The target was flavodoxin from Erysipelothrix.

Target sequence: MKAVIVYWTGSGNTQIMADSIQEAIEDMDLECEYYQVSETSAEDVKDADIFFLGSPAMNDENVEEYEFRPFQDDLNPHLSGKKVVMFGSYDWGEAEWMENWKQEMNDVGAQIMDTFVVQWEPNDDQLKEIYDKTQEIMK

Starting minibinder sequence: QLTPEEERREELVRRLESFQFYVEYELEVFLRRVAEAIERFKSGESEEEFREEVREAVEEFIKRLIKILIKFLKLLL

In silico complex, binder last:
Amino acid sequence: MKAVIVYWTGSGNTQIMADSIQEAIEDMDLECEYYQVSETSAEDVKDADIFFLGSPAMNDENVEEYEFRPFQDDLNPHLSGKKVVMFGSYDWGEAEWMENWKQEMNDVGAQIMDTFVVQWEPNDDQLKEIYDKTQEIMK
Amino acid sequence: QLTPEEERREELVRRLESFQFYVEYELEVFLRRVAEAIERFKSGESEEEFREEVREAVEEFIKRLIKILIKFLKLLL
């Protein structure tokens, strides 16, 4: 099973979450690719079995629009029947972007395994939960 | 361990830093859109298409900036 992590991060909060996911998978001795979204494309990663997709909540309750949104749109045609986990942080509001993102993933036919959501910077307990849930997903 | 006053101060700082981040992000997006429009015009895009692209970039930037400012004012009031 091939896992890929692709994320966008502004202040670094989403990157901290992505690092916990990568550590969890690597500690299981499983193959994992790790990219900031600017380093890859949908074409390069479309054949993965499970996608860990990360973006903080941005204005308009959506994923980051300049780099991540075009990547997500390009990836969407390849996600039917694929396993996905969405993750990220939010600052303001009630994590509305994640509900919108879940609807989008359902509409494209992806299998949502979980979502990892934190407000502001992740604390150690939250990072441990992300680590543990990632390992459960990858079993 | 923080006192209640120290916790309130940290909360306000986080909100202000978040506000600053969103303003800087939207400015950067706007400037990139304008730079791209300039490059397309230099490469032969019509004047009409260029003006439309710049107008749309300006309008979207103003709209998003106003949303951010309203949220920030609500946090202070």
């Amino acid at each position: 099973m091939k896992a890929v992590i692709v994320y966008w991060t502004g202040s670094g909060n989403t990157q901290i979450m992505a690092d916990s996911i990568q550590e969890a998978i690597e500690d299981m001795d499983l193959e994992c690719e790790y990219y900031q979204v600017s380093e890859t494309s949908a074409e390069d990663v479309k054949d993965a079995d499970i996608f860990f997709l990360g973006s903080p909540a941005m204005n308009d309750e959506n994923v980051e629009e300049y780099e991540f949104r075009p990547f997500q749109d390009d990836l969407n045609p390849h996600l039917s029947g694929k396993k996905v986990v969405m993750f990220g942080s939010y600052d303001w509001g009630e994590a509305e972007w994640m509900e919108n993102w879940k609807q989008e993933m359902n509409d494209v036919g992806a299998q949502i395994m979980d979502t990892f959501v934190v407000q502001w910077e992740p604390n150690d307990d939250q990072l441990k939960e992300i680590y543990d849930k990632t390992q459960e997903i990858m079993k | 361990q923080l006192t209640p006053e120290e916790e309130r101060r940290e909360e306000l700082v986080r909100r202000l830093e978040s506000f600053q981040f969103y303003v800087e992000y939207e400015l950067e997006v706007f400037l990139r859109r304008v730079a791209e429009a300039i490059e397309r015009f230099k490469s032969g895009e019509s004047e009409e298409e260029f003006r439309e692209e710049v107008r749309e970039a300006v309008e979207e930037f103003i709209k998003r900036l106003i949303k951010i400012l309203i949220k920030f004012l609500k946090l202070l009031l």

All structures and binding effects described here were computed, and none was measured.

The first variant, p.Phe19Tyr/p.Tyr25Val/p.Lys71Pro, was predicted to be deleterious. The binder's Tyr25, in helix 1, had rested against target Trp8, Met58 and Glu64, hydrogen-bonding to Glu64 and the backbone of Glu65. Binder Phe19 had no lasting contact, and Lys71, in helix 2, only grazed the target. Valine lacks tyrosine's reach and hydroxyl, and proline tends to break helices, so either could have been costly. The model could not place this variant reliably, and the starting design remained the incumbent.

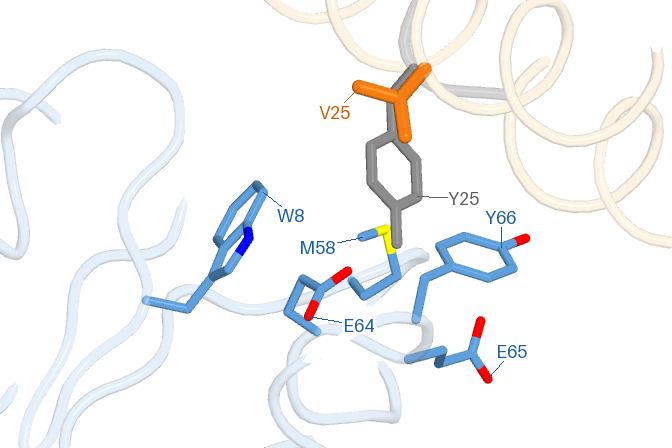
The p.Tyr25Val change near target Trp8, Met58, Glu64, Glu65 and Tyr66, with the old side chain gray, the new one orange and target residues blue. The close-ups each come from a single predicted structure, whose polar contacts are dashed; the text follows the consensus of the predictions, so the two can differ.

The change p.Ile68Ser was predicted to be neutral. In helix 2, isoleucine had just brushed target Asn59, whereas serine hydrogen-bonded to it. Binder Tyr22 also met Asn59, but binder Lys67 lost its salt bridge to target Asp60. Gains and losses may have cancelled, and the change was not kept.

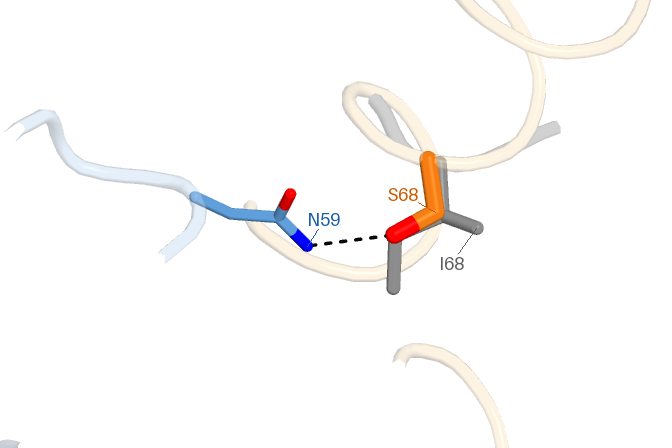
The p.Ile68Ser change beside target Asn59.

With p.Arg15Met, the modelled interaction was essentially unchanged. Both side chains at this helix 1 position made only glancing contact with target Trp92, which suggested that the arginine's charge contributed little. The incumbent stood.

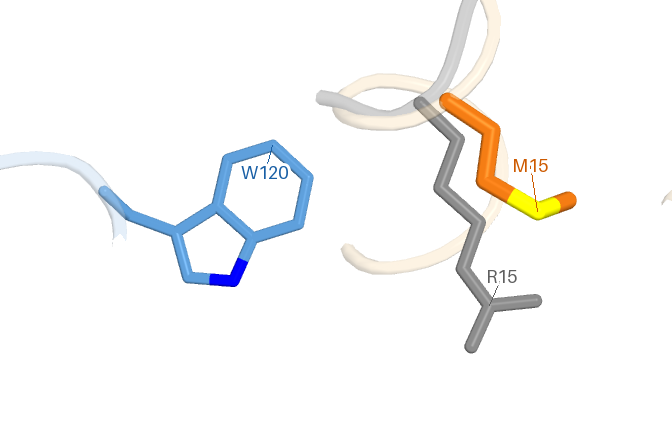
The p.Arg15Met change with target Trp120.

The variant p.Glu26Asn was predicted to improve binding. Glutamate, in helix 1, had hardly reached target Asn59, while asparagine formed a hydrogen bond with it. An amide can both donate and accept such bonds, and removing a negative charge plausibly helped beside acidic target loops.

Elsewhere, binder Arg15, Tyr22 and Arg64 settled against target Trp120, Asp91 and Asn59, respectively. Binder Tyr25 lost its backbone bond to target Glu65, and binder Leu75 left target Trp92. This variant became the incumbent.

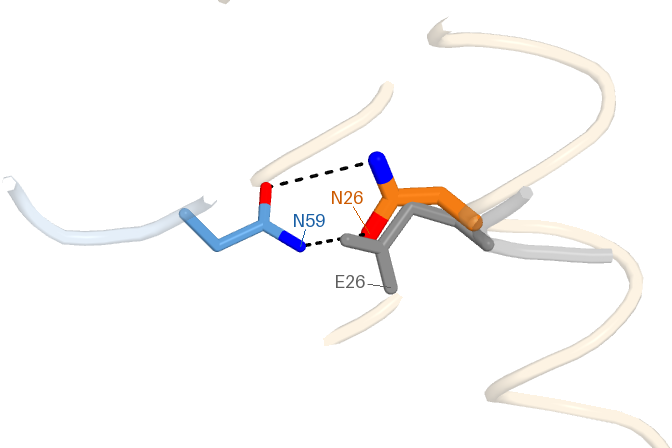
The p.Glu26Asn change beside target Asn59.

The combination p.Arg14Gln/p.Glu36Phe/p.Arg64Phe scored below the incumbent and was discarded. In helix 1, Gln14 still lay against target Trp120, while Phe36 lost the glutamate's faint contact with target Tyr66. In helix 2, Phe64 stayed against target Asn59 but could not reproduce arginine's salt bridges to Asp60 and Glu65.

The binder's hydrogen bonds from Asn26 to target Asn59 and from Tyr22 to the target Ala57 backbone also disappeared. These polar losses probably outweighed the gains made by binder Phe19 and Tyr25, although no single change could be blamed.

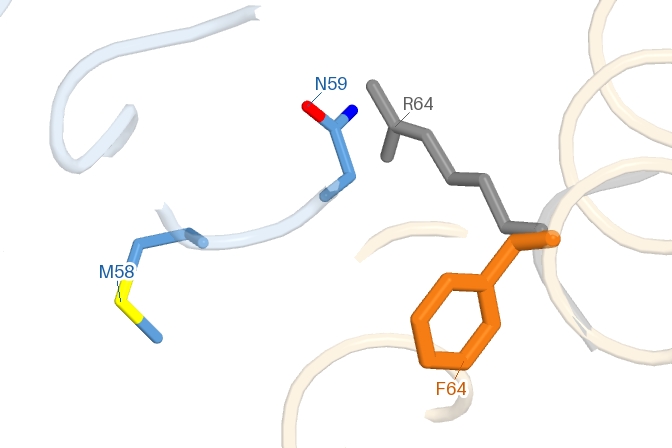
The p.Arg64Phe change near target Met58 and Asn59, with the old binder laid onto the new pose.

For p.Tyr25Phe/p.Lys67Tyr, the modelled interaction got much weaker, and the variant was dropped. Phenylalanine preserved the ring that had lain against target Trp8 and Met58 but removed the hydroxyl that could bond to Glu64. Binder Lys67, in helix 2, had been only lightly touching target Asp60. The missing hydroxyl was an attractive explanation, but with no dependable pose, harm from the bulky Tyr67 could not be excluded.

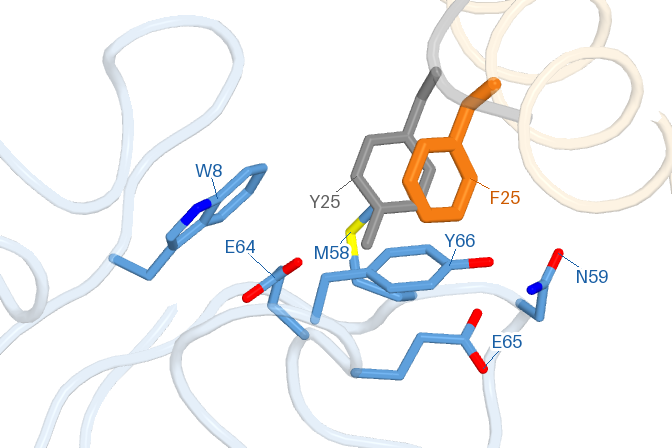
The p.Tyr25Phe change among target Trp8, Met58, Asn59, Glu64, Glu65 and Tyr66.

Three helix 1 changes, p.Arg15Ile/p.Asn26Thr/p.Arg33Val, were together predicted to impair binding and were not retained. Ile15 only skimmed target Trp120, where arginine had made firm contact. Thr26 preserved the hydrogen bond to target Asn59, and neither residue at position 33 engaged the target consistently. Binder Tyr25 and Lys71 even gained interactions with target Glu65 and Glu61, so the contacts explained the result poorly. All three new residues were beta-branched, a shape that helices tend to disfavor.

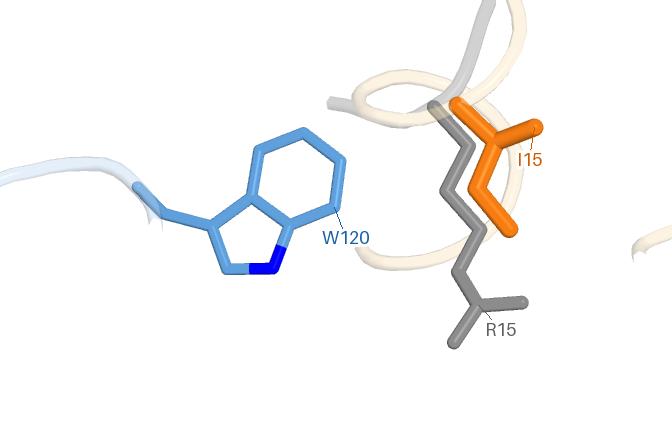
The p.Arg15Ile change beside target Trp120.

The variant p.Glu36Asp scored level with the incumbent, which stayed in place. Shortening this acidic helix 1 side chain removed a marginal contact with target Tyr66, apparently too weak to matter.

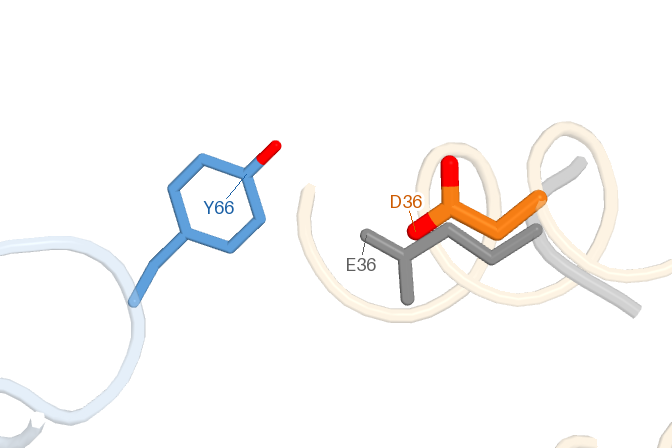
The p.Glu36Asp change near target Tyr66.

The pair p.Arg15Ala/p.Arg64Tyr was predicted to be beneficial. Ala15 made only slight contact with target Trp92 and Trp120. Tyr64 gave up arginine's salt bridges but lay against both target Asn59 and Asp60, hydrogen-bonding to the latter. Binder Arg33 now paired with target Glu65, binder Tyr25 regained its bond to that residue's backbone, and binder Glu36 closed against target Tyr66. An unfavorable approach of binder Glu60 to target Asp60 vanished, as did the hydrogen bond from binder Ser18 to target Trp92.

Tyrosine could offer Asp60 a hydrogen bond that Phe64 could not, which may have mattered, though neither was tested alone. Both changes were carried forward in the new incumbent.

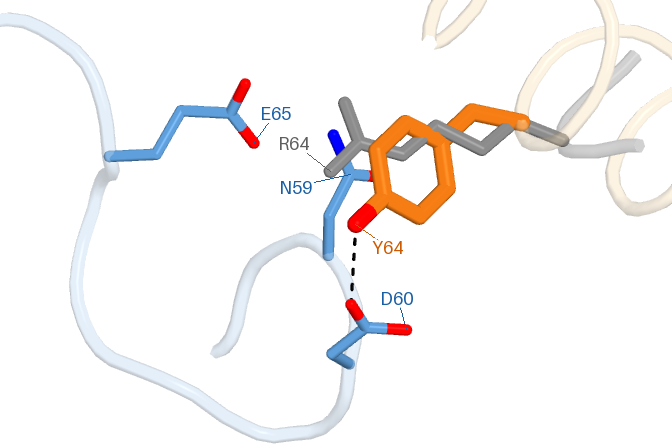
The p.Arg64Tyr change beside target Asn59, Asp60 and Glu65.

By the model, p.Phe19Tyr/p.Tyr25Phe/p.Glu36Ala was far less likely to bind, and it was set aside. Binder Phe19 had merely grazed target Trp92, but the other two residues had been well engaged: Tyr25 was hydrogen-bonded to target Glu64 and Glu65, and Glu36 to target Tyr66. Their replacements had no side-chain groups able to make such bonds. No trustworthy pose emerged, but Phe25 had again accompanied a large predicted loss.

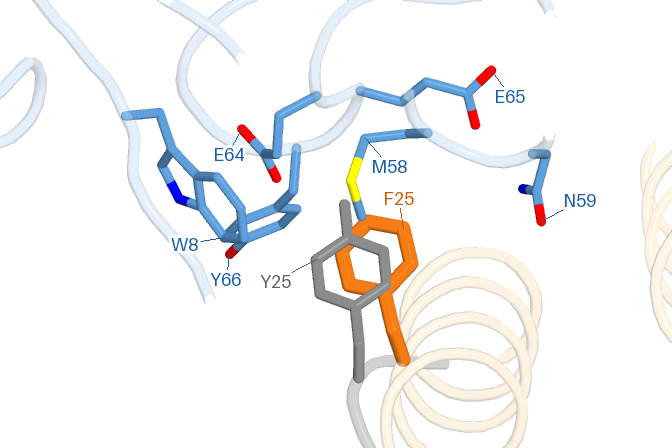
The p.Tyr25Phe change with target Trp8, Met58, Asn59, Glu64, Glu65 and Tyr66.

The variant p.Arg14Leu/p.Glu36Asp was predicted to be neutral and was not adopted. Leucine lay against target Trp120 as arginine had, suggesting that an aliphatic surface could serve there. Asp36 kept the hydrogen bond to target Tyr66 but lost the close packing, while binder Arg33 came into contact with that ring and perhaps compensated.

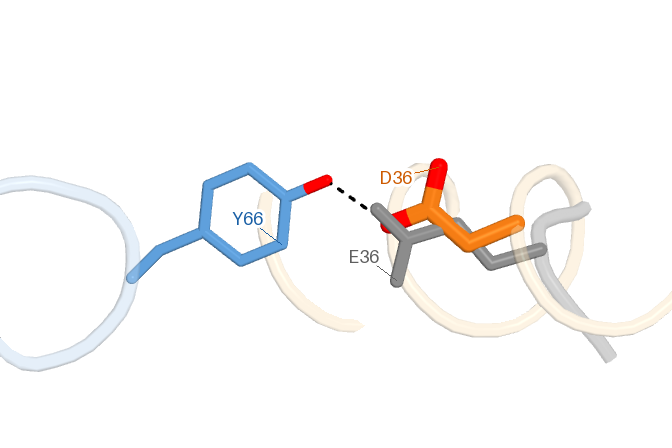
The p.Glu36Asp change beside target Tyr66.

With p.Val29Tyr/p.Tyr64Glu, the modelled interaction got weaker, so the incumbent was retained. In helix 1, Tyr29 kept valine's contact with target Tyr66 and extended to Glu65. Glu64 on the binder still touched target Asn59, but in place of tyrosine's hydrogen bond it put a negative charge near target Asp60. Binder Arg33 lost its salt bridge to target Glu65, and binder Glu36 its packing with Tyr66. Charge repulsion was a likely cause, though crowding by Tyr29 might have contributed.

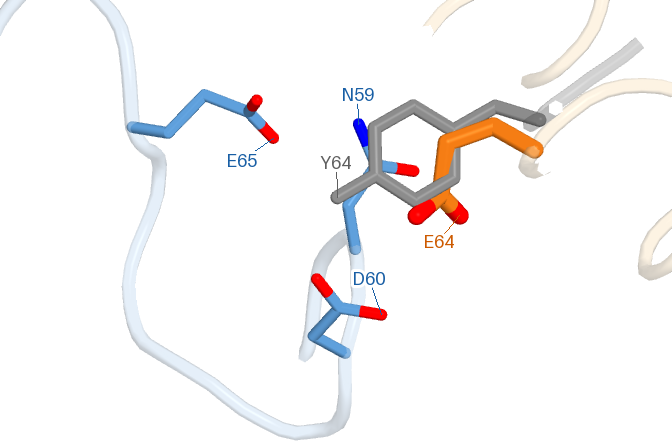
The p.Tyr64Glu change near target Asn59, Asp60 and Glu65.

The variant p.Phe19Ser/p.Tyr25His scored far below the incumbent and was rejected. Serine replaced a ring that had only brushed target Trp92. Histidine is aromatic and can hydrogen-bond, but it is shorter than tyrosine and may have been unable to cover target Trp8 and Met58 while reaching Glu64 and Glu65. This remained an inference, because the model found no convincing placement for the binder.

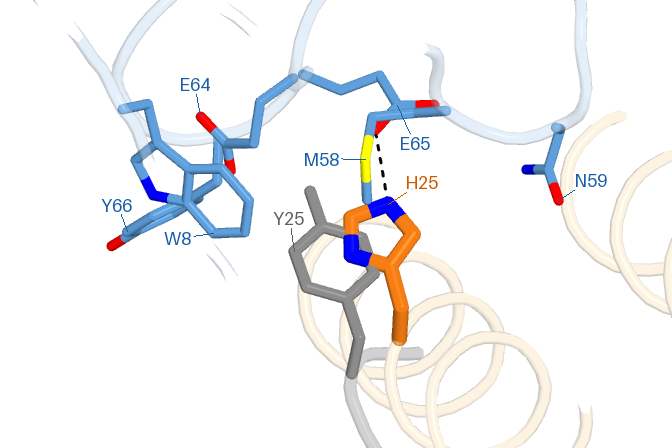
The p.Tyr25His change among target Trp8, Met58, Asn59, Glu64, Glu65 and Tyr66.

On its own, p.Arg14Phe was predicted to be deleterious, and arginine was kept. Both residues lay against target Trp120, so the contacts did not account for the difference. Since leucine had been tolerated in a paired change, a rigid ring may simply have fitted less well than an aliphatic chain.

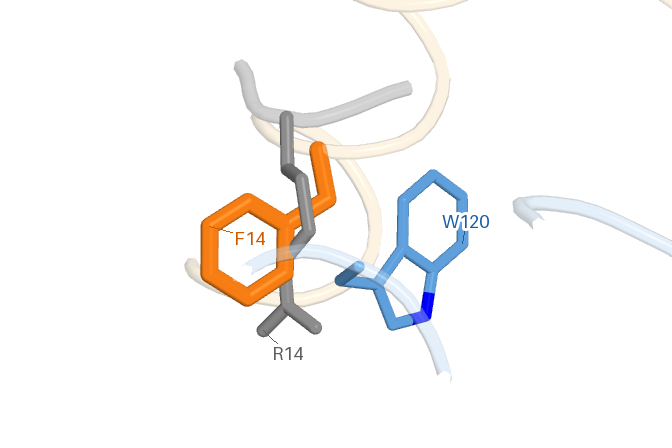
The p.Arg14Phe change beside target Trp120.

The change p.Glu45Ala left predicted binding about the same and was not taken up. This position lay in a binder loop, where neither residue held a contact with the target. Binder Phe21 and Tyr22 lost their packing with target Trp8 and Trp92, respectively, at no evident cost.

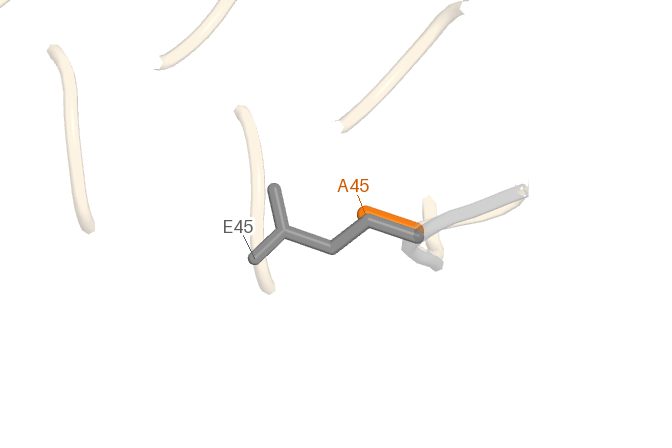
The p.Glu45Ala change, with no target residue close enough to be drawn.

The helix 1 variant p.Ala15Tyr/p.Tyr22Arg/p.Arg32Leu was more likely to bind, by the model. Tyr15 lay against both target Trp92 and Trp120, which alanine had scarcely reached. Arg22 gave up tyrosine's contact with target Met58 but kept the hydrogen bond to the Ala57 backbone and the contact with Trp92, and it formed a salt bridge with Asp91. Leu32 preserved arginine's packing against target Tyr66, and binder Phe19 came to rest on target Trp92.

Fuller coverage of the tryptophans and a complementary charge at Asp91 were both plausible reasons, but their shares could not be separated. All three changes were kept.

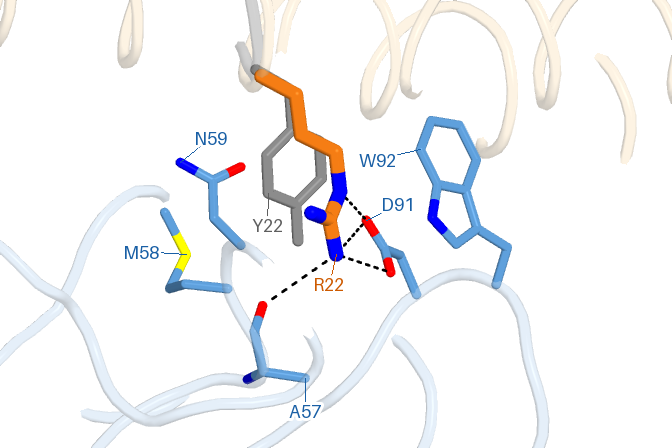
The p.Tyr22Arg change among target Ala57, Met58, Asn59, Asp91 and Trp92.

This last incumbent was the best design overall. It differed from the start by p.Arg15Tyr/p.Tyr22Arg/p.Glu26Asn/p.Arg32Leu/p.Arg64Tyr, scored far above it, and had a confidently predicted interface.

Final sequence: QLTPEEERREELVRYLESFQFRVEYNLEVFLLRVAEAIERFKSGESEEEFREEVREAVEEFIKYLIKILIKFLKLLL

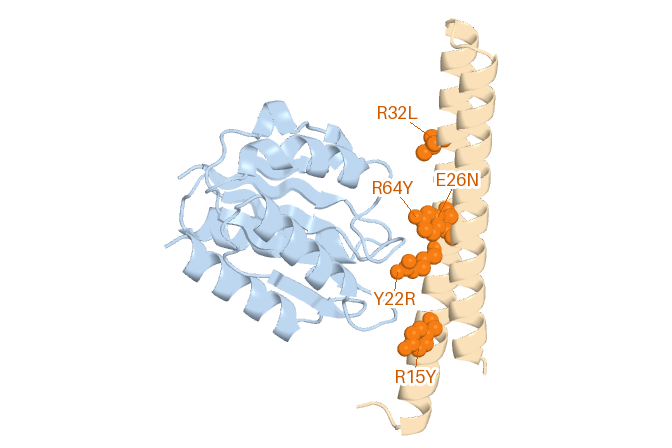
The whole final complex, with the target pale blue, the binder pale orange and side chains that differ from the start as orange spheres.

The predictions favored a binder whose first helix covered the target's exposed aromatic residues while supplying polar partners to its acidic loops. At the center, binder Phe21 and Tyr25 met target Trp8 and Met58, with Tyr25 also bonding to Glu64 and Glu65. Position 25 appeared to need tyrosine's ring, length and hydroxyl together: every variant replacing it lost a reliable pose, although each carried other changes too.

Around target Trp92 and Trp120, the favored design had aromatic residues at binder positions 15 and 19 and arginine at 14, which also paired with target Glu121. Binder Ser18 and Arg22 gave target Asp91 a hydrogen bond and a salt bridge. At target Tyr66, aliphatic side chains at binder positions 29 and 32 supplied packing, and either glutamate or aspartate at 36 could supply a hydrogen bond.

Along the target's Asn59, Asp60 and Glu65, the predictions favored uncharged hydrogen-bonding residues, Asn26 and Tyr64, supported by the binder's positive Arg33 and Lys67. The clearest single-change lesson was asparagine over glutamate at 26. The predictions argued against replacing Tyr25 or putting phenylalanine at 14 and, less directly, against an acidic or purely hydrophobic residue at 64, proline in helix 2, or several beta-branched residues added to helix 1.